# Side-chain swaps in a minibinder against a Trichoderma GH16 protein

A loop tryptophan marks this site on the target, with a tyrosine and an arginine of the starting binder resting against it. The target is a GH16 domain-containing protein from Trichoderma, possibly a single domain of it, and the binder is a 63-residue minibinder. Every structure and every statement about binding here comes from computation, not experiment.

Target sequence: MAKFLNAFAALAVLLPFTQAQSSFIDDCTTFNSSLYTKANWAAGLGSVSSSNVNPSGGGVLNFEIPAGTRNGGEIVSKAQYSYGQLEAQFKVPNLPGVISSIFLYQGTSTSDEIDVEVYLNQGKWEIAFTIYRLGIKEWSHGYFPTWDPSAGYNNYMIDYQEAAISFYVNGVLEAQFHTPSQQPTHAMNIQLNTWFPAWLNGAAASSTQFMQVNQISYTQS

Starting binder sequence: MKDIKYKGYDIKIEKVDKYRGRAEFELNLEKDGKKYIAGLNAPDNITLEEAFKAFLEVKDKDL

A model of the two together, with the target as the first chain:
Amino acid sequence: MAKFLNAFAALAVLLPFTQAQSSFIDDCTTFNSSLYTKANWAAGLGSVSSSNVNPSGGGVLNFEIPAGTRNGGEIVSKAQYSYGQLEAQFKVPNLPGVISSIFLYQGTSTSDEIDVEVYLNQGKWEIAFTIYRLGIKEWSHGYFPTWDPSAGYNNYMIDYQEAAISFYVNGVLEAQFHTPSQQPTHAMNIQLNTWFPAWLNGAAASSTQFMQVNQISYTQS
Amino acid sequence: MKDIKYKGYDIKIEKVDKYRGRAEFELNLEKDGKKYIAGLNAPDNITLEEAFKAFLEVKDKDL
């Protein structure tokens, strides 16, 4: 069942020439509708909604967590991307039970995925790096900063290359995966979100909170 | 949660999260007193048995 679905969907994805090729820099002064769509779907204990993703007018794209909810926001690129450097600068909400992320994801057939996830769990910050190939979690690594990711903007970069996948935080290499046979097999969409996963079991936000993003870029290899 | 016996493993599989019509499935495997944890992202609407079969499509040769 799943193998036939995966195989057929993978073959269909090979037709477009424009996926994953074009470099871009987004300064987040507007919502770049030529690059992304806003999501509306269930996520963990709540949902992500297009109404929660809005530019501030000051060079920041806000992903809102409305007070009294476990809801958030998400964007998804229109094109798919392969090897290259995916980078964003964002400030995460100081809110237990919320994940704020930049990731690559192919969710139609293969479930290939490369994640950077930032969250506060039981009073400790973690920046988690995870790789899925064909739906299987092939590798994960947790970085536990002694500094506060919510105190300001930080730079998160996924350097996705044939030989290795490398994860940088504020220009420092924090983790590297170098088993090429276990890498994702397909081009993937760029996504950013903030949401309430069930496993973190977070309470509804008592006040409106934001993931704030001031730059997103992709440099093709 | 579902209990499965396979190639000498005792396997417990459960759905632990949902996202965009997909789910995270966690597999806890035990053989010869050793424990392993694996993860699978797959459609939310499949059964735990179907999720296990999907896991095997990729990982059976490694068990």

In the starting model, binder residues 17 to 20 meet the target's Trp41 loop and reach Glu74, Gln191, Pro197 and Ala198. The binder's third and fourth strands and its helix engage a second patch, from target Tyr132 to Glu138. Each round makes one swap in the reference, meaning the best design so far, and is judged against it.

## The binder's second and third strands

Round 1 makes D17K in the second strand and comes out far behind in the prediction, so the starting design remains the reference. Binder Asp17 lies against target Pro197 and Ala198 and hydrogen-bonds to the Ala198 backbone. With lysine, the binder cannot be placed reliably, leaving no new contacts to interpret. A short carboxylate can accept a hydrogen bond from a backbone amide, whereas lysine's charged amine cannot, which may account for the result.

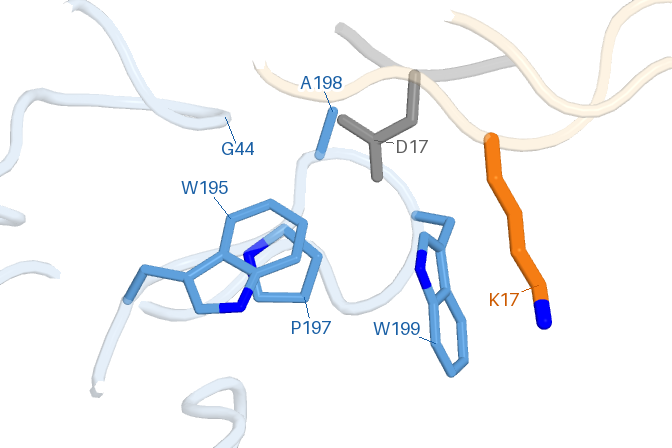
The D17K swap, with the old side chain in gray, the new one in orange, and target Gly44, Trp195, Pro197, Ala198 and Trp199 in blue. These views use one predicted model apiece and draw its polar contacts as dashes; only those that persist from model to model count as bonds in the text.

Round 2 makes E24R in the third strand, leaves the prediction about level and is not kept. Binder Glu24 both touches and hydrogen-bonds to target Tyr132. Arginine does the same and adds a salt bridge to target Glu113. The new ion pair brings no evident gain, perhaps because ordering and desolvating a flexible side chain offsets it.

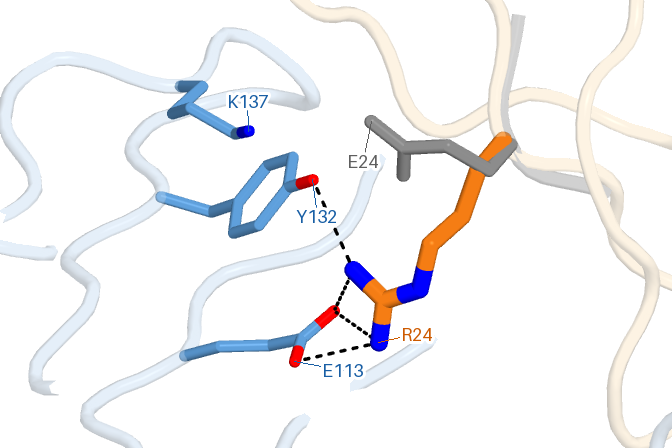
The E24R swap with target Glu113, Tyr132 and Lys137.

In round 3, E24W gives a poorer predicted binder, and Glu24 stays. Tryptophan preserves both interactions with target Tyr132 and also reaches target Trp195, so the contacts do not explain the decline. Taken with the arginine result, this suggests that the position accepts a flexible polar side chain of either charge more readily than a bulky, rigid ring.

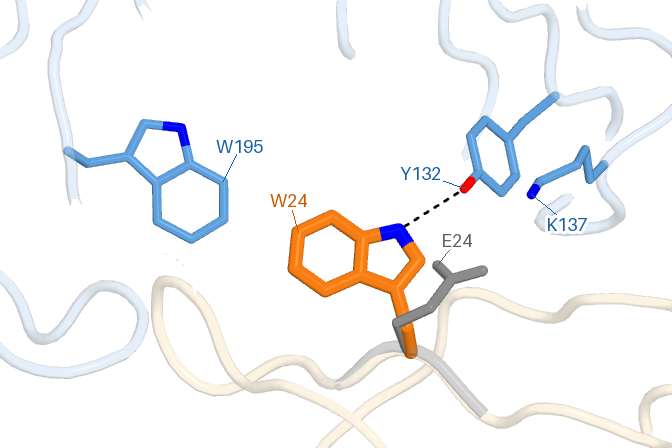
The E24W swap with target Tyr132, Lys137 and Trp195.

## The binder's fourth strand and Arg20 loop

Round 4 introduces Y36Q in the fourth strand, which comes out ahead in the prediction and becomes the reference. Neither tyrosine nor glutamine makes a lasting contact with the target here. Elsewhere, binder Asp17 now rests against target Trp195. The smaller, more polar residue may alter how the binder's sheet settles on the site, although any such effect is indirect and only inferred.

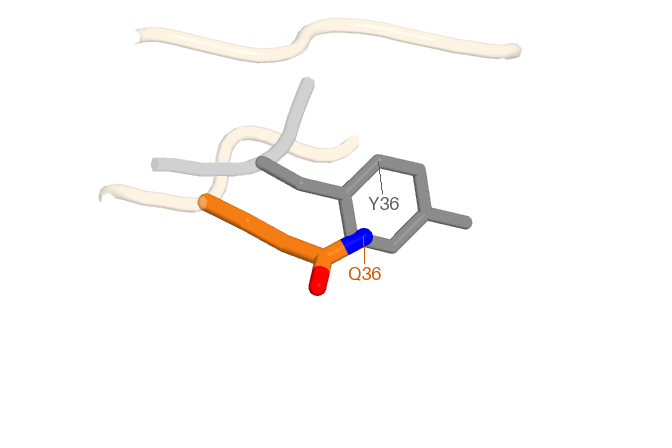
The Y36Q swap, with no target residue near enough to be drawn.

R20K, the swap in round 5, is expected to hurt and is set aside. Binder Arg20, in the loop after the second strand, leans on target Trp41 and shares a main-chain hydrogen bond with target Ala42. Lysine retains both, but neighboring binder Tyr19 loses touch with target Tyr105. Since the charge is unchanged, shape is the likelier cause: arginine's flat guanidinium group may suit the tryptophan better and help position the loop.

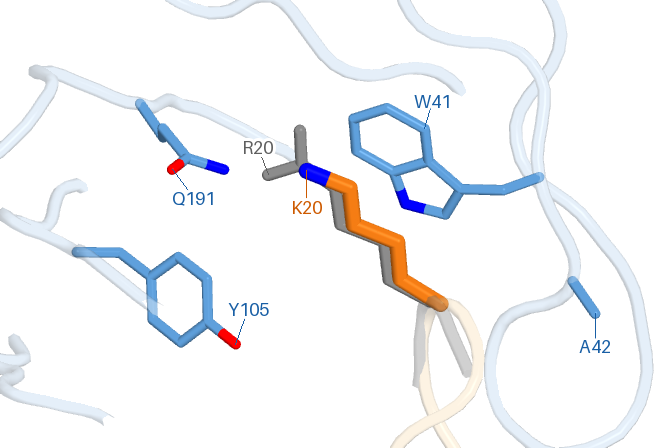
The R20K swap with target Trp41, Ala42, Tyr105 and Gln191.

Round 6 places G39R in the fourth strand and yields a much poorer predicted binder, so glycine is retained. Binder Gly39 pairs with target Lys137 through a backbone hydrogen bond. Arginine keeps that bond but lays its side chain against the lysine, bringing positive charges together. Binder Asp17 also parts from target Trp195, and binder Tyr19 from target Tyr105, while new contacts by binder Arg22 and Leu40 fail to compensate. Repulsion and added bulk are both plausible causes, and this swap cannot separate them.

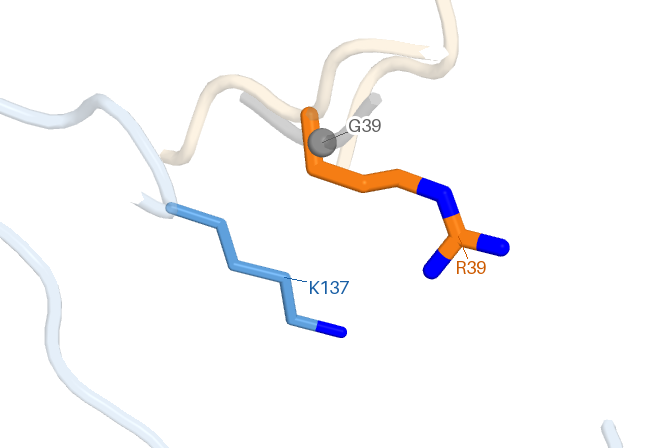
The G39R swap with target Lys137.

## The target surface around Trp41 and Gly44

Round 7 makes Y19L in the second strand, falls far behind in the prediction and is discarded. Binder Tyr19 nestles among target Trp41, Ala43, Glu74 and Tyr105 and hydrogen-bonds to Glu74 and Gln191. Leucine touches only target Ala43 and Trp195 and forms neither bond. Nearby contacts rearrange, with binder Arg20 reaching target Phe103 and forming a salt bridge to Glu74, and binder Asp17 bonding to the backbone of target Trp199. These apparently cannot replace the tyrosine's ring and hydroxyl.

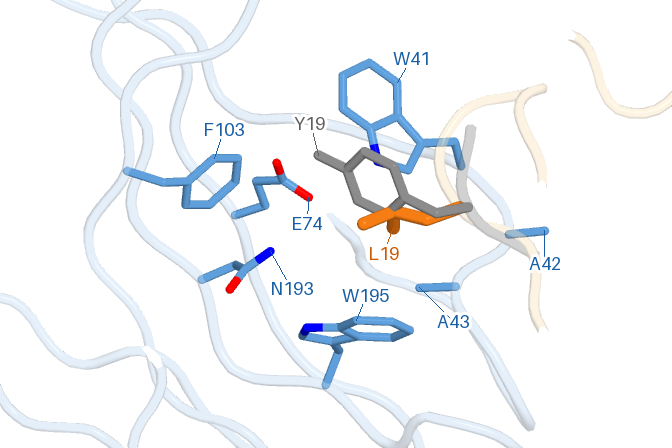
The Y19L swap with target Trp41, Ala43, Glu74, Phe103 and Trp195.

With Y19F in round 8, the design is a poorer predicted binder, and the reference stands. Phenylalanine lacks only the hydroxyl, yet it loses the packing against target Trp41, Glu74 and Tyr105 along with the hydrogen bonds. Like leucine, it lies against target Ala43 and Trp195. The hydroxyl therefore seems to hold the ring in place, while the smaller setback than with leucine suggests that the aromatic ring has value of its own.

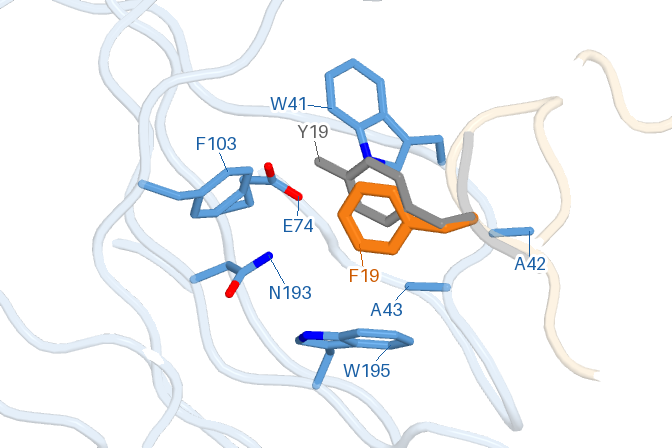
The Y19F swap with target Trp41, Ala43, Glu74, Phe103 and Trp195.

Y19E, in round 9, is expected to hurt severely, and Tyr19 stays. The model finds no dependable arrangement for this complex, so its contacts are unknown. Glutamate would remove the ring and bring a negative charge near target Glu74, where tyrosine can donate a hydrogen bond. Polarity alone appears insufficient at this position.

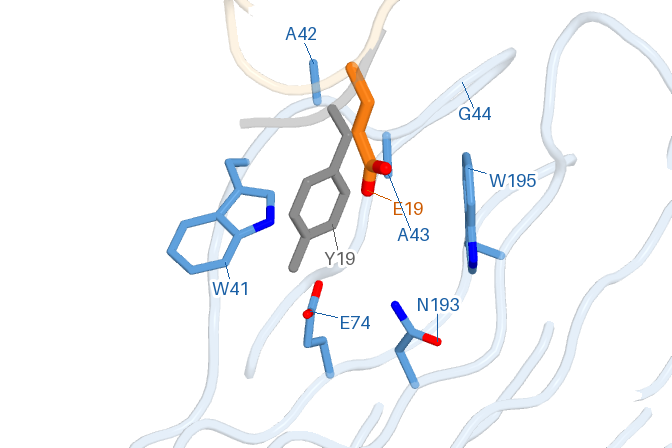
The Y19E swap with target Trp41, Ala43, Glu74, Asn193 and Trp195.

Round 10 makes K18R, also in the second strand, with essentially no change in the prediction, and is not carried forward. Binder Lys18 holds target Gly44 through a hydrogen bond between their backbones. Arginine preserves it, fits against Gly44 and adds a side-chain bond to that residue's backbone. Meanwhile, binder Tyr19 loses contact with target Ala43, so the gains and the loss may cancel.

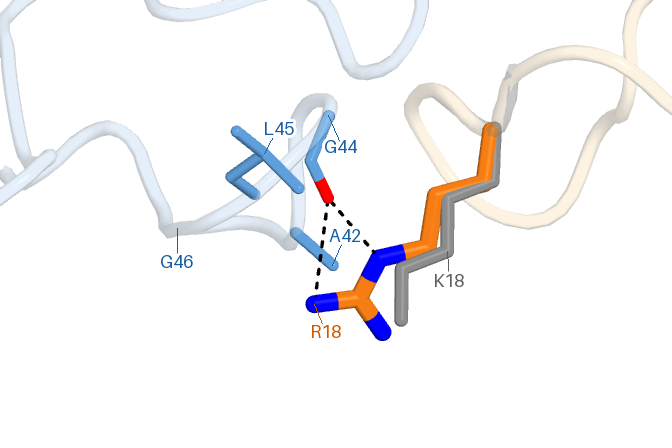
The K18R swap with target Ala42, Gly44, Leu45 and Gly46.

In round 11, K18L comes out behind in the prediction, leaving Lys18 in place. The main-chain bond to target Gly44 survives, but binder Tyr19 comes away from target Trp41 and Tyr105. A long, positively charged residue at position 18 may support its neighbor's placement better than a branched hydrophobic one.

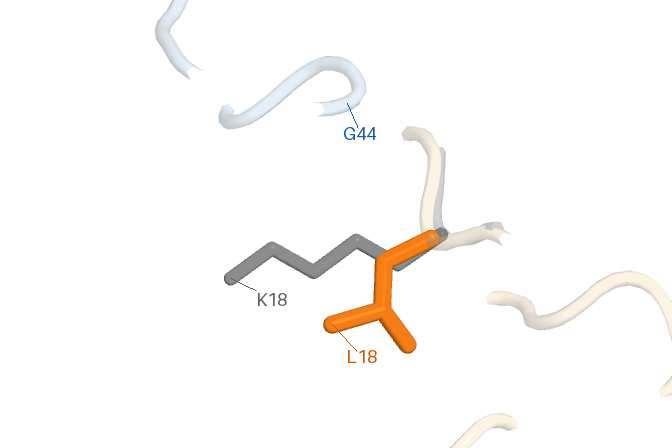
The K18L swap with target Gly44.

## The binder's helix and third strand

Round 12 brings K59M to the helix, gives a poorer predicted binder and is dropped. Binder Lys59 lies against target Ile136 and forms a salt bridge with target Glu138. Methionine keeps the nonpolar contact but cannot form the ion pair. Farther away, binder Arg20 gains a hydrogen bond to target Gln191, and binder Tyr19 separates from target Tyr105. The missing salt bridge is the most direct candidate for the decline.

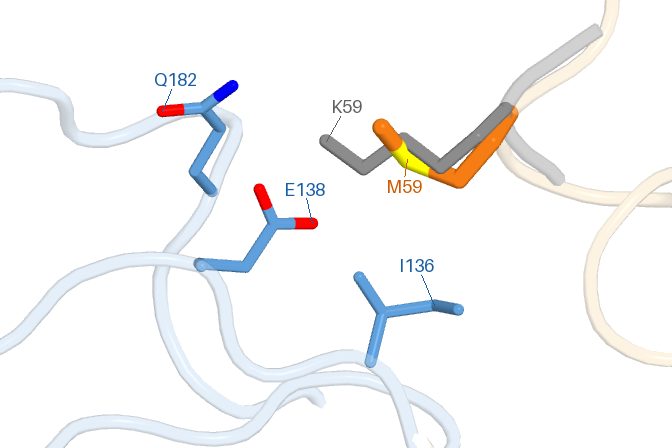
The K59M swap with target Ile136, Glu138 and Gln182.

V58I, the helix swap of round 13, is expected to help and joins Y36Q in the reference. Binder Val58 touches target Ile136, whereas isoleucine, one carbon larger, reaches both Ile136 and Leu134. Fuller coverage of this hydrophobic patch probably explains the gain, which comes even though binder Arg22 loses a hydrogen bond to the backbone of target Ser109.

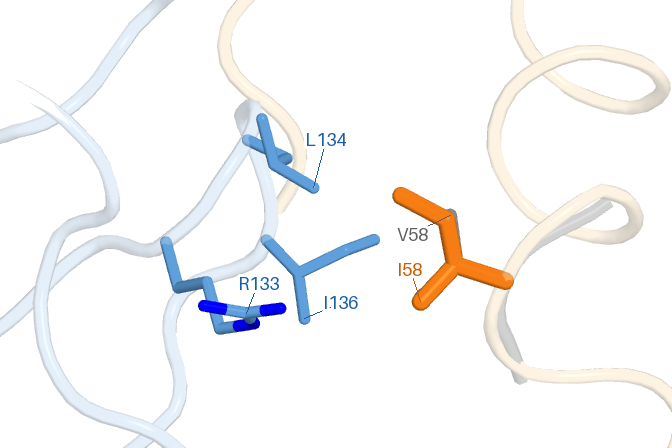
The V58I swap with target Arg133, Leu134 and Ile136.

Round 14 makes E26D in the third strand and comes out far behind in the prediction, so Glu26 remains. Neither acid engages the target consistently, and the only contact lost is between binder Asp17 and target Trp195. That hardly explains so large an effect. Aspartate is shorter and generally less suited to β-strands than glutamate, so it may disturb the sheet that presents the interface residues.

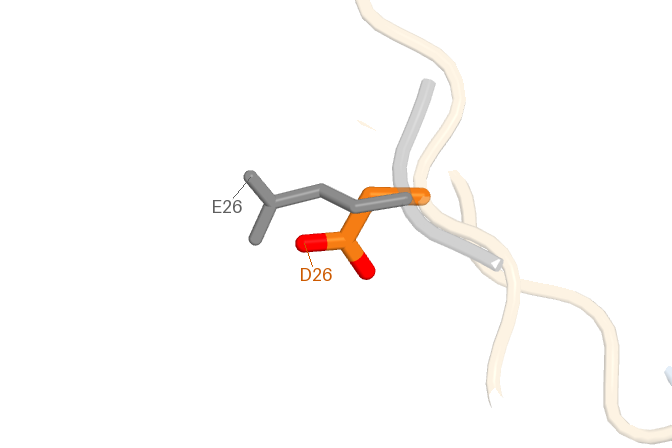
The E26D swap, with no target residue close enough to appear.

In round 15, F55L in the helix produces a poorer predicted binder and is not adopted. Binder Phe55 rests on target Ile136, while leucine makes no sustained target contact. Binder Ile58 also loses target Leu134, binder Lys59 loses target Ile136, and binder Asn41 no longer sits against target Ser111. The larger aromatic side chain appears to help seat the helix as well as supplying its own contact.

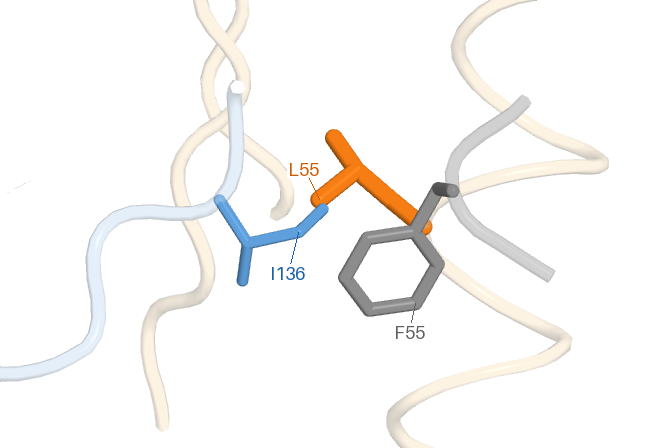
The F55L swap with target Ile136.

Round 16 makes A54M, again in the helix, and the prediction is about even, so the reference is unchanged. Neither alanine nor methionine maintains contact with the target. The position seems to have room for a longer side chain without gaining anything from it.

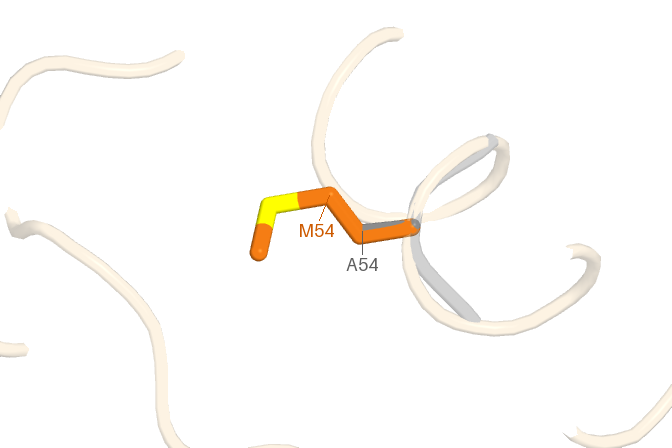
The A54M swap, with no target residue within drawing range.

## The whole interface

The best design overall is Y36Q/V58I, a better predicted binder than the start, with a confidently modelled interface.

Final binder sequence: MKDIKYKGYDIKIEKVDKYRGRAEFELNLEKDGKKQIAGLNAPDNITLEEAFKAFLEIKDKDL

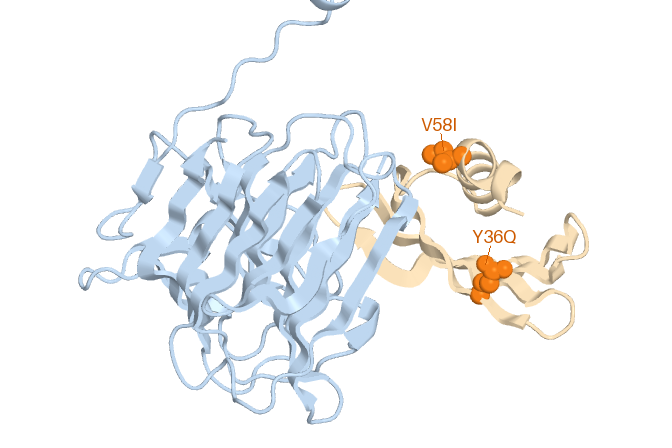
The whole final complex, with the target in pale blue, the binder in pale orange and the changed side chains, Gln36 and Ile58, as orange spheres.

Around target Trp41, the predictions favor tyrosine at binder position 19, with its ring against Trp41 and Tyr105 and its hydroxyl bonded to Glu74 and Gln191. Beside it on the binder, they favor aspartate at 17 for the backbone of target Ala198, lysine or arginine at 18, and arginine at 20. Along target Tyr132 to Glu138, they favor a flexible polar residue at binder position 24 and glycine at 39, where the backbones pair. Binder Asn41 extends that pairing, though it is untested. On the helix, they favor Phe55 and Ile58 over the hydrophobic patch at target Ile136, with Lys59 opposite target Glu138.

Away from direct contact, the predictions prefer glutamine to tyrosine at binder position 36 and glutamate to aspartate at 26. They weigh most heavily against lysine at 17, leucine or glutamate at 19, aspartate at 26 and arginine at 39. They also disfavor trading the charged side chains at 18, 24 and 59 for the hydrophobic ones tried, even when some or all of the local contacts survive.